A nanobody against a Paenibacillaceae helix-turn-helix protein

An isoleucine on one of the target's helices stood out at this site, with framework, CDR2 and CDR3 side chains of the starting nanobody gathered around it. The target was an HTH cro/C1-type domain-containing protein from Paenibacillaceae.

Target sequence: MKRVDLAKIKLLRKNKNISLDEMARKVGYESPNGYYYLEIGRGRFPAETLAKVADVLETPIEELFFEDEVTEMAICVLAGKNTPMRQVNKQIER

Starting nanobody: QVQLQESGGGLVQAGGSLRLSCAASEHIFSSYAMGWFRQAPGKEREFVAAILSSGGSTYYADSVKGRFTISRDNAKRTQYLQMSSLKPEDTAVYYCAAFRARKGSGLIQLQIYWGQGTQVTVSS

This is the structural model for those sequences.
């Protein structure tokens, strides 16, 4: 099941130096609070709003999702040799 | 900003038990798998156990199955590793981890946040 990657959206927005006010305006919100609640997970992104976010961030919309099933696959590789199908790269975020 | 706070390590006799704890922020706890890795001197860090954020599915390394139990308390945003029937070979620094994977172009990319580590020493 795909879920919106809120952490990635926040990171991409900050990397482009886009404020909450600016993002809210660009995606059609009257105030930054409406957008802020979406970004912290208190509401669900409307599909059209998420599409506008993808455009502002210059990122394909499909890259703004993640799946628990992919994490489960990585755990299986880490735990044993039952399905060593792909290499798993590690990243450390600070 | 990710912060993992571990506790519960220490010295225990073989056959004994310990419970490790790790607290994380709400958004980490709700969307990242929580787990434990361990590292003994001169060895690579190895997977111990994990619990998925959705559904609560649990996974264990073969070396700890039946002895260790991972669980989570969503209200406290805390995961636990109950270690029982401890052996000297369980001696290591235990690291809390929050992790999530993404599928890239034919490659799985794993993002891991690490705690500071807590020493577990099992004496014979």
């Amino acid at each position: 099941m795909k879920r919106v990657d809120l952490a990635k959206i926040k990171l991409l927005r900050k990397n482009k130096n886009i404020s909450l006010d600016e993002m809210a305006r660009k995606v059609g919100y009257e105030s930054p609070n409406g957008y802020y609640y979406l970004e912290i997970g208190r509401g669900r992104f409307p599909a059209e709003t998420l599409a506008k976010v993808a455009d502002v961030l210059e990122t394909p919309i499909e890259e703004l999702f993640f799946e628990d099933e992919v994490t489960e696959m990585a755990i299986c590789v880490l735990a044993g040799k039952n399905t060593p199908m792909r290499q798993v790269n590690k990243q450390i975020e600070r | 900003q990710v912060q993992l706070q571990e506790s519960g390590g220490g010295l225990v006799q073989a056959g004994g038990s310990l419970r490790l704890s790790c607290a994380a922020s709400e958004h980490i706890f709700s969307s990242y798998a929580m787990g434990w890795f361990r590292q003994a001197p001169g060895k690579e860090r190895e997977f111990v156990a994990a619990i998925l954020s959705s559904g609560g599915s649990t996974y264990y390394a073969d070396s700890v199955k039946g002895r260790f139990t991972i669980s989570r308390d969503n209200a406290k945003r805390t995961q636990y590793l109950q270690m029982s029937s401890l052996k000297p070979e369980d001696t290591a620094v235990y690291y809390c981890a929050a992790f999530r994977a993404r599928k890239g172009s034919g490659l799985i990319q794993l993002q891991i946040y690490w705690g500071q580590g807590t020493q577990v020493t099992v004496s014979s």

That residue was target Ile75, numbering each chain sequentially rather than by an antibody scheme. Every structure here was predicted, and every outcome came from a computed assessment of the interface, not a measurement. Each trial made substitutions in the working design, the best binder up to that point.

Trial 1. Phenylalanine in place of Ile108 and tryptophan in place of Tyr113, both in CDR3, made no appreciable difference in silico and were not kept. Ile108 had rested on target Val70 and Met73, while Tyr113 had grazed target Glu93. The variant could not be placed reliably, so the new rings' contacts were unknown.

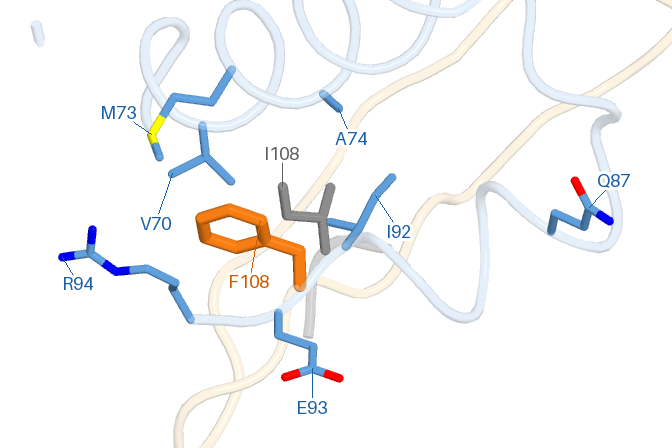
Phenylalanine in place of Ile108 near target Val70 and Met73, with the old side chain gray, the new one orange and target residues blue. The close-ups each come from a single predicted structure, whose polar contacts are dashed; the discussion ignores those that don't recur across predictions.

Trial 2. Arginine in place of Ser53 in CDR2, with tryptophan in place of Tyr113, gave a poorer predicted binder. Ser53 had lain at the edge of target Arg3 and Asp68, where an arginine could meet both repulsion and attraction. Without a dependable pose, neither substitution could be blamed.

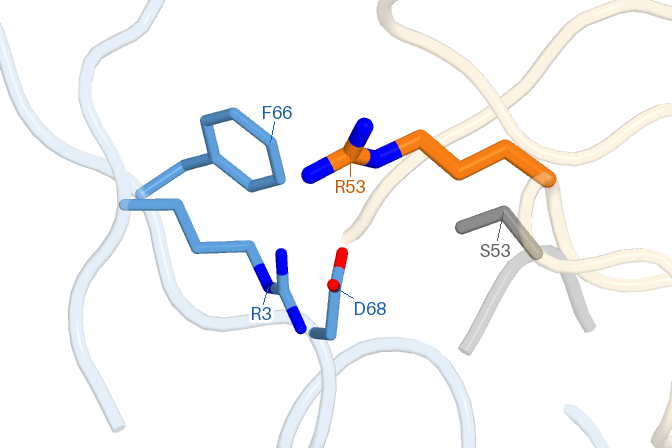
Arginine in place of Ser53, beside target Arg3, Phe66 and Asp68.

Trial 3. With tryptophan in place of Tyr32, arginine in place of Ala33 and phenylalanine in place of Leu107, the binder underperformed in silico. The original contacts were faint: in CDR1, Tyr32 with target Ala7 and Ala33 with target Thr71 and Ile75; in CDR3, Leu107 with target Arg86. The larger side chains may have crowded the interface, though their positions were uncertain.

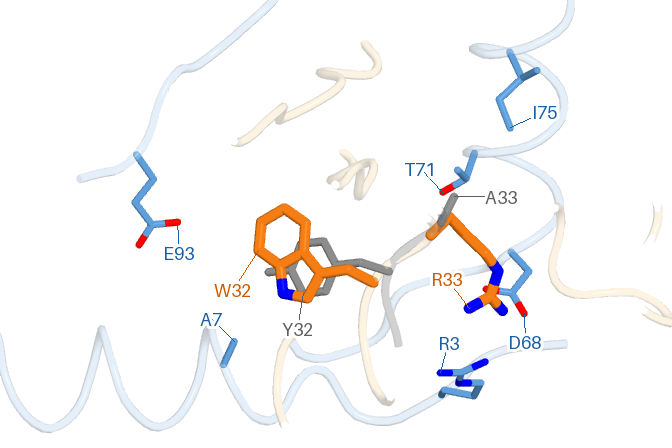
Arginine in place of Ala33 and tryptophan in place of Tyr32, laid onto the earlier pose near target Ala7, Thr71 and Ile75.

Trial 4. Glycine in place of Ala33 and glutamate in place of Phe99 made the predicted binding poorer. Phe99, in CDR3, had leaned on target Ile75. No trustworthy pose emerged, but a carboxylate would be costly to bury against isoleucine, and glycine may have loosened CDR1.

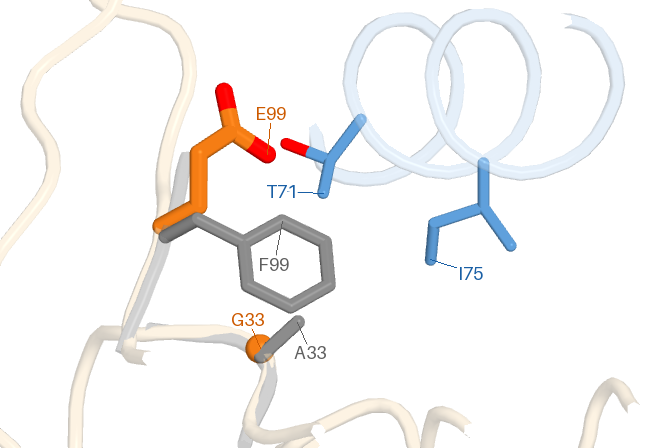
Glutamate in place of Phe99 and glycine in place of Ala33, superimposed on the earlier pose by target Thr71 and Ile75.

Trial 5. Arginine in place of Leu110 underperformed in silico. This CDR3 leucine had packed against Val88 on a target strand. The variant's placement was unclear, but a loss from this substitution alone suggested that the spot preferred a hydrophobic side chain to a long, charged one.

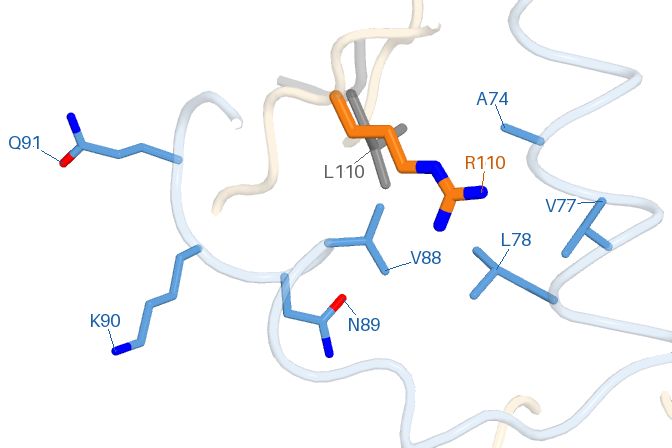
Arginine in place of Leu110, with target Ala74, Leu78 and Val88.

Trial 6. Asparagine in place of both Ser30 and Gly106, with proline in place of Leu110, produced a poorer predicted binder. Ser30 in CDR1 had made a backbone hydrogen bond to target Arg3, and Gly106 in CDR3 had no regular partner. Proline lacks leucine's reach and its backbone NH, a plausible handicap beside target Val88, although no convincing pose supported this.

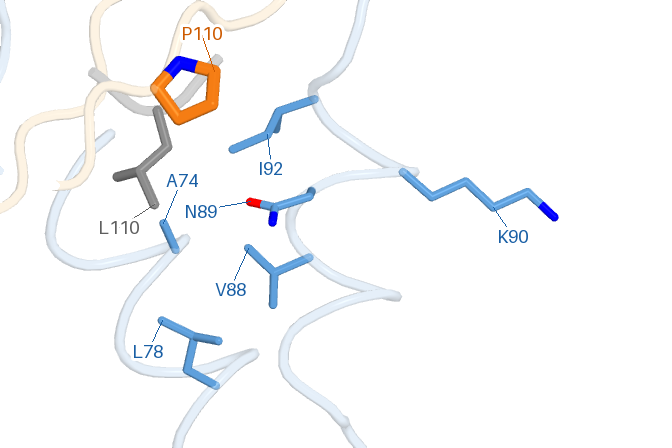
Proline in place of Leu110, near target Leu78, Val88 and Lys90.

Trial 7. A variant with arginine in place of Tyr59, threonine in place of Phe99 and lysine in place of Arg100 underperformed in silico, leaving the starting nanobody as the working design. Tyr59 in CDR2 had hydrogen-bonded to target Glu72 and, like Phe99, covered target Ile75. Arg100 in CDR3 had formed a salt bridge with target Asp5 and lain against target Phe66. Disturbing any of these could have mattered, and the new complex was too uncertain to tell.

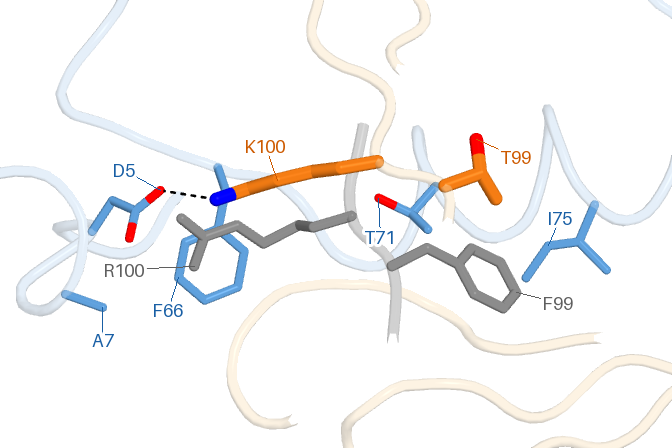
Lysine in place of Arg100 and threonine in place of Phe99, with target Asp5, Phe66 and Ile75.

Trial 8. Lysine in place of Ser54 and leucine in place of Phe99 gave a better predicted binder, which became the working design. In CDR2, Lys54 gave up serine's hydrogen bond to target Asp68 and sat near the like charge of target Arg3. Leu99 left target Ile75 and only brushed target Thr71 and Leu78. These local changes did not explain the gain, although binder Leu110 now packed against target Leu78, perhaps because the smaller Leu99 let CDR3 settle.

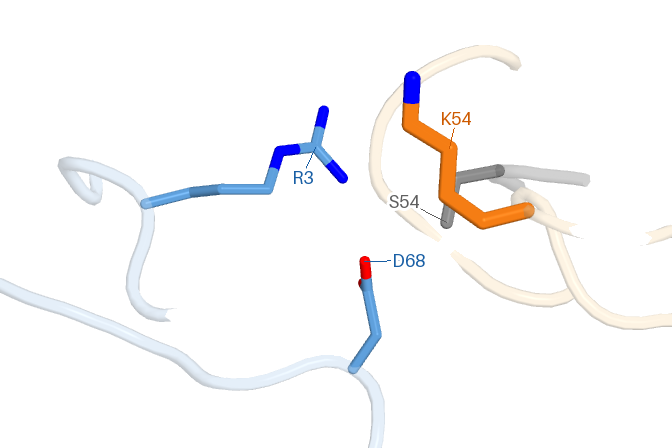
Lysine in place of Ser54, beside target Arg3 and Asp68.

Trial 9. Proline in place of Ala101, arginine in place of Lys103 and glutamate in place of Gln111 underperformed by a wide margin in silico. Of these CDR3 residues, Ala101 and Lys103 had rested on target Val70, and Gln111 had skimmed target Gln91. The backbone of Ala101 had also hydrogen-bonded to target Thr71, an arrangement proline could distort. That remained conjecture, given the combined substitutions and an unreliable pose.

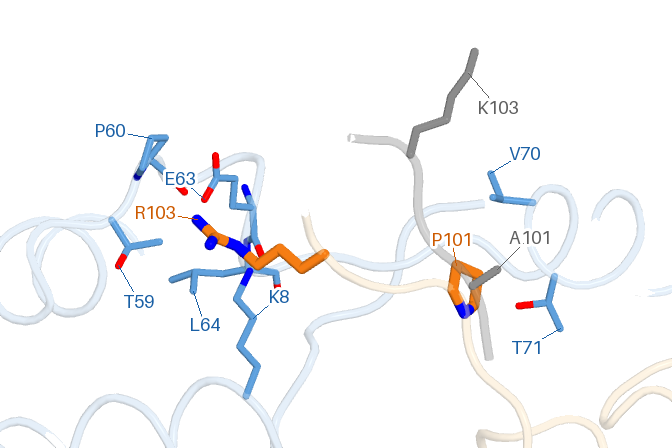
Proline in place of Ala101 and arginine in place of Lys103, laid onto the earlier pose near target Val70 and Thr71.

Trial 10. Serine in place of Tyr32 outperformed the working design in silico and was carried forward. The tyrosine had no steady partner by then, whereas the serine sat against target Asp68 and Thr71 and hydrogen-bonded to both. The pose shifted: binder Ala101 gained a main-chain hydrogen bond with target Glu67, and binder Lys54 escaped target Arg3, although binder Ser31 and Leu110 lost their packing on target Phe66 and Leu78, respectively. A small polar side chain probably allowed a closer approach than a ring did.

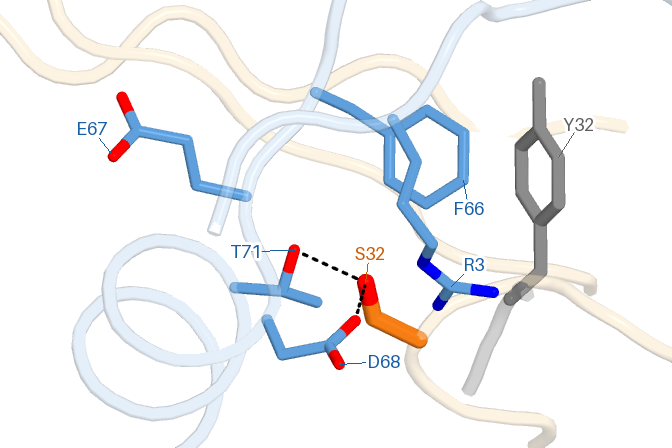
Serine in place of Tyr32 by target Glu67, Asp68 and Thr71, with the earlier binder laid onto the variant's pose.

Trial 11. Arginine in place of Ser53, glutamate in place of Gln111 and tryptophan in place of Tyr113 made a better predicted binder, and all were kept. Where Ser53 had been idle, Arg53 formed a salt bridge with target Asp68, despite target Arg3 nearby. Glu111 retained glutamine's packing on target Lys8 and added a salt bridge to it, though close to target Asp5. Trp113 gave up tyrosine's hydrogen bonds to target Asp5 and the Lys8 backbone, and spread over target Ala7, Lys8 and Leu11. Each substitution had appeared in a poorer variant earlier, so their value seemed to depend on the pose or their companions.

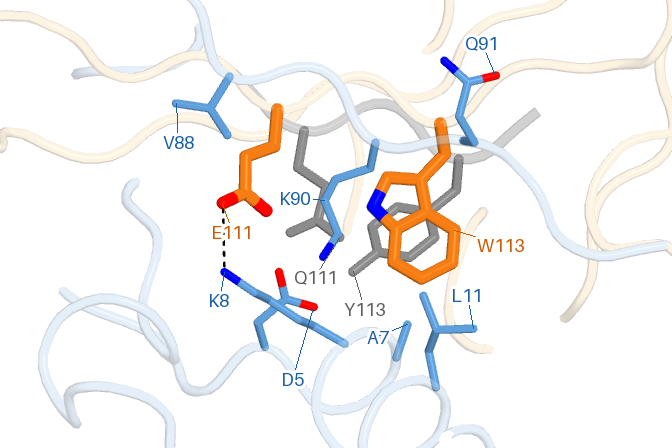
Tryptophan in place of Tyr113 and glutamate in place of Gln111, with target Ala7, Lys8, Leu11 and Lys90.

Trial 12. Phenylalanine in place of Ile108 left predicted binding about the same and was not adopted. The isoleucine had nestled among target Val70, Met73, Ala74 and Met85; the ring lay on target Ala74 and Val77. One hydrophobic arrangement apparently served as well as the other.

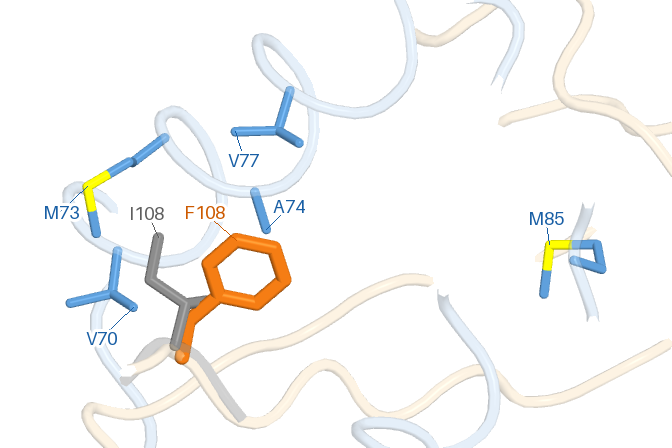
Phenylalanine in place of Ile108, among target Met73, Ala74, Val77 and Met85.

Trial 13. Leucine in place of Phe29, together with phenylalanine in place of Ile108, came out level in silico, and the working design stood. Neither side chain at CDR1 position 29 engaged the target steadily, and Phe108 packed as before. Binder Ser30 and Ser32 gained hydrogen bonds to target Arg3 and Asp68, respectively, while binder Ser31 left target Phe66, with no evident net benefit.

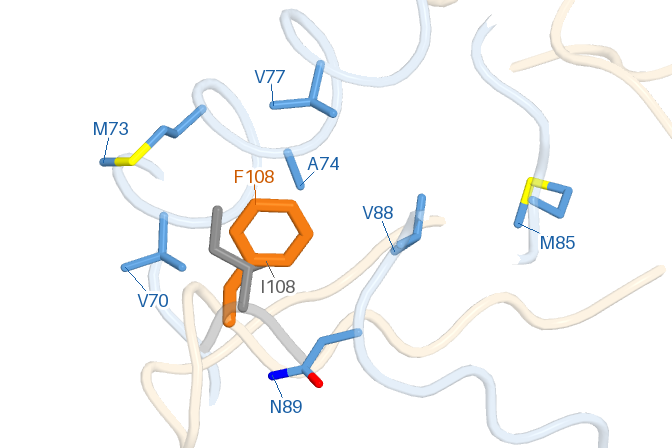
Phenylalanine in place of Ile108, with target Ala74, Val77 and Val88.

Trial 14. Lysine in place of Arg102 yielded a far poorer predicted binder. Both versions of this CDR3 residue lay against target Glu63, near the positive charge of target Lys8. The lysine even added a hydrogen bond to the Glu63 backbone and packing on target Phe65 and Phe66. Elsewhere, binder His27 lost target Ile40 and binder Trp113 lost target Lys8. The contacts hardly accounted for so large a drop, but positive charge alone was evidently not enough.

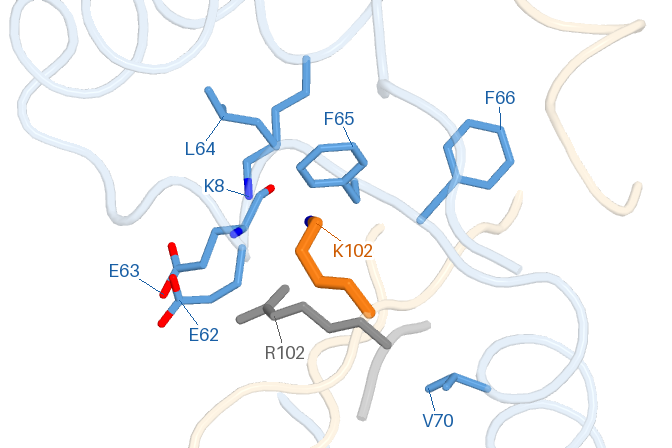
Lysine in place of Arg102, near target Lys8, Glu63, Phe65 and Phe66.

Trial 15. With serine back in place of Lys54 and phenylalanine in place of Ile108, performance in silico was essentially unchanged, and neither was retained. Position 54 had no consistent partner either way, and Phe108 again met target Ala74 and Val77. Since Phe108 alone had been neutral, Lys54 looked dispensable. This hinted that Leu99 had mattered more in trial 8, although the pose had since moved.

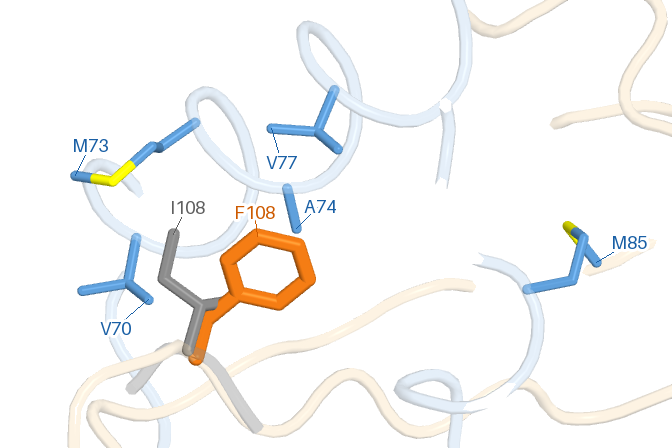
Phenylalanine in place of Ile108, beside target Val70, Ala74 and Val77.

Trial 16. Leucine in place of Phe29 and serine in place of Leu52 outperformed the working design in silico and were both taken up. Leu29 just reached target Ala7, while Ser52 in CDR2 relinquished most of leucine's packing on target Glu72. The gains lay elsewhere: binder Gln1 met target Arg94, binder Val2 packed against target Lys10, and binder Glu26 formed a salt bridge with that lysine. Binder His27 and Ser31 released target Ile40 and Phe66. Leu29 had brought no gain in trial 13, suggesting a role for Ser52 or the pairing, but Ser52 was never tested alone.

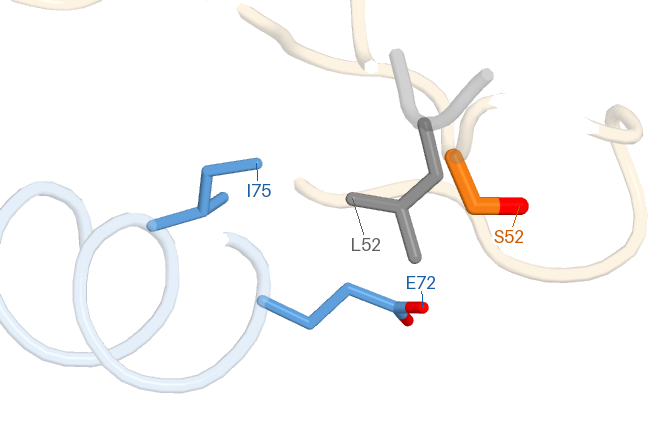
Serine in place of Leu52, with target Glu72 and Ile75.

Trial 17. Leucine in place of Tyr59 gave a poorer predicted binder and was dropped. Leucine still covered target Ile75 and Cys76 and reached target Ala79 and Lys81, but lost tyrosine's packing and hydrogen bond with target Glu72. The pose shifted, bringing binder His27 onto target Leu6, Ala7 and Lys10 and undoing the recent contacts of binder Gln1, Val2 and Glu26. The tyrosine's ring and hydroxyl probably helped hold the nanobody's orientation.

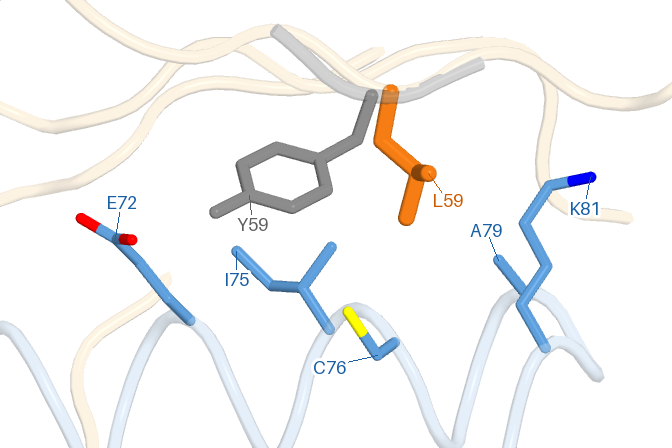
Leucine in place of Tyr59, near target Glu72, Ile75, Cys76 and Ala79.

The best design overall came from trial 16 and was a far better predicted binder than the start, with a confidently modelled interface. Its substitutions were Leu29, Ser32, Ser52, Arg53, Lys54, Leu99, Glu111 and Trp113.

Final nanobody: QVQLQESGGGLVQAGGSLRLSCAASEHILSSSAMGWFRQAPGKEREFVAAISRKGGSTYYADSVKGRFTISRDNAKRTQYLQMSSLKPEDTAVYYCAALRARKGSGLIQLEIWWGQGTQVTVSS

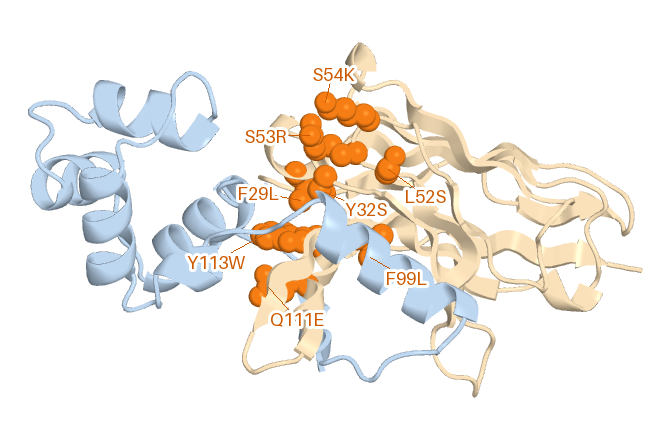
The whole final complex, with the target pale blue, the binder pale orange and side chains that differ from the start as orange spheres.

The predictions favored hydrophobic cover for the target helix around Ile75 and Leu78, supplied by binder Phe37, Phe47, Ala50, Tyr59, Leu99 and Leu110, with isoleucine or phenylalanine about equally suitable at binder position 108. The backbones of binder Ile108, Leu110, Ile112 and Trp114 paired with the target strand from Arg86 to Lys90, and binder Trp113 offered a broad ring to target Ala7, Lys8 and Leu11. Around this core, the favored design matched charges: binder Arg53 and Arg100 with target Asp68 and Asp5, binder Glu26 with target Lys10, and binder Glu111 with target Lys8 and Lys90.

The clearest predicted preferences in the binder, each isolated by a single substitution, were small, polar serine over tyrosine at 32, hydrogen-bonding tyrosine over leucine at 59, arginine over lysine at 102, and hydrophobic leucine over arginine at 110. More tentatively, since they appeared only in combinations, the predictions argued against proline at 101 or 110, a polar residue at 99, and replacing binder Ala33.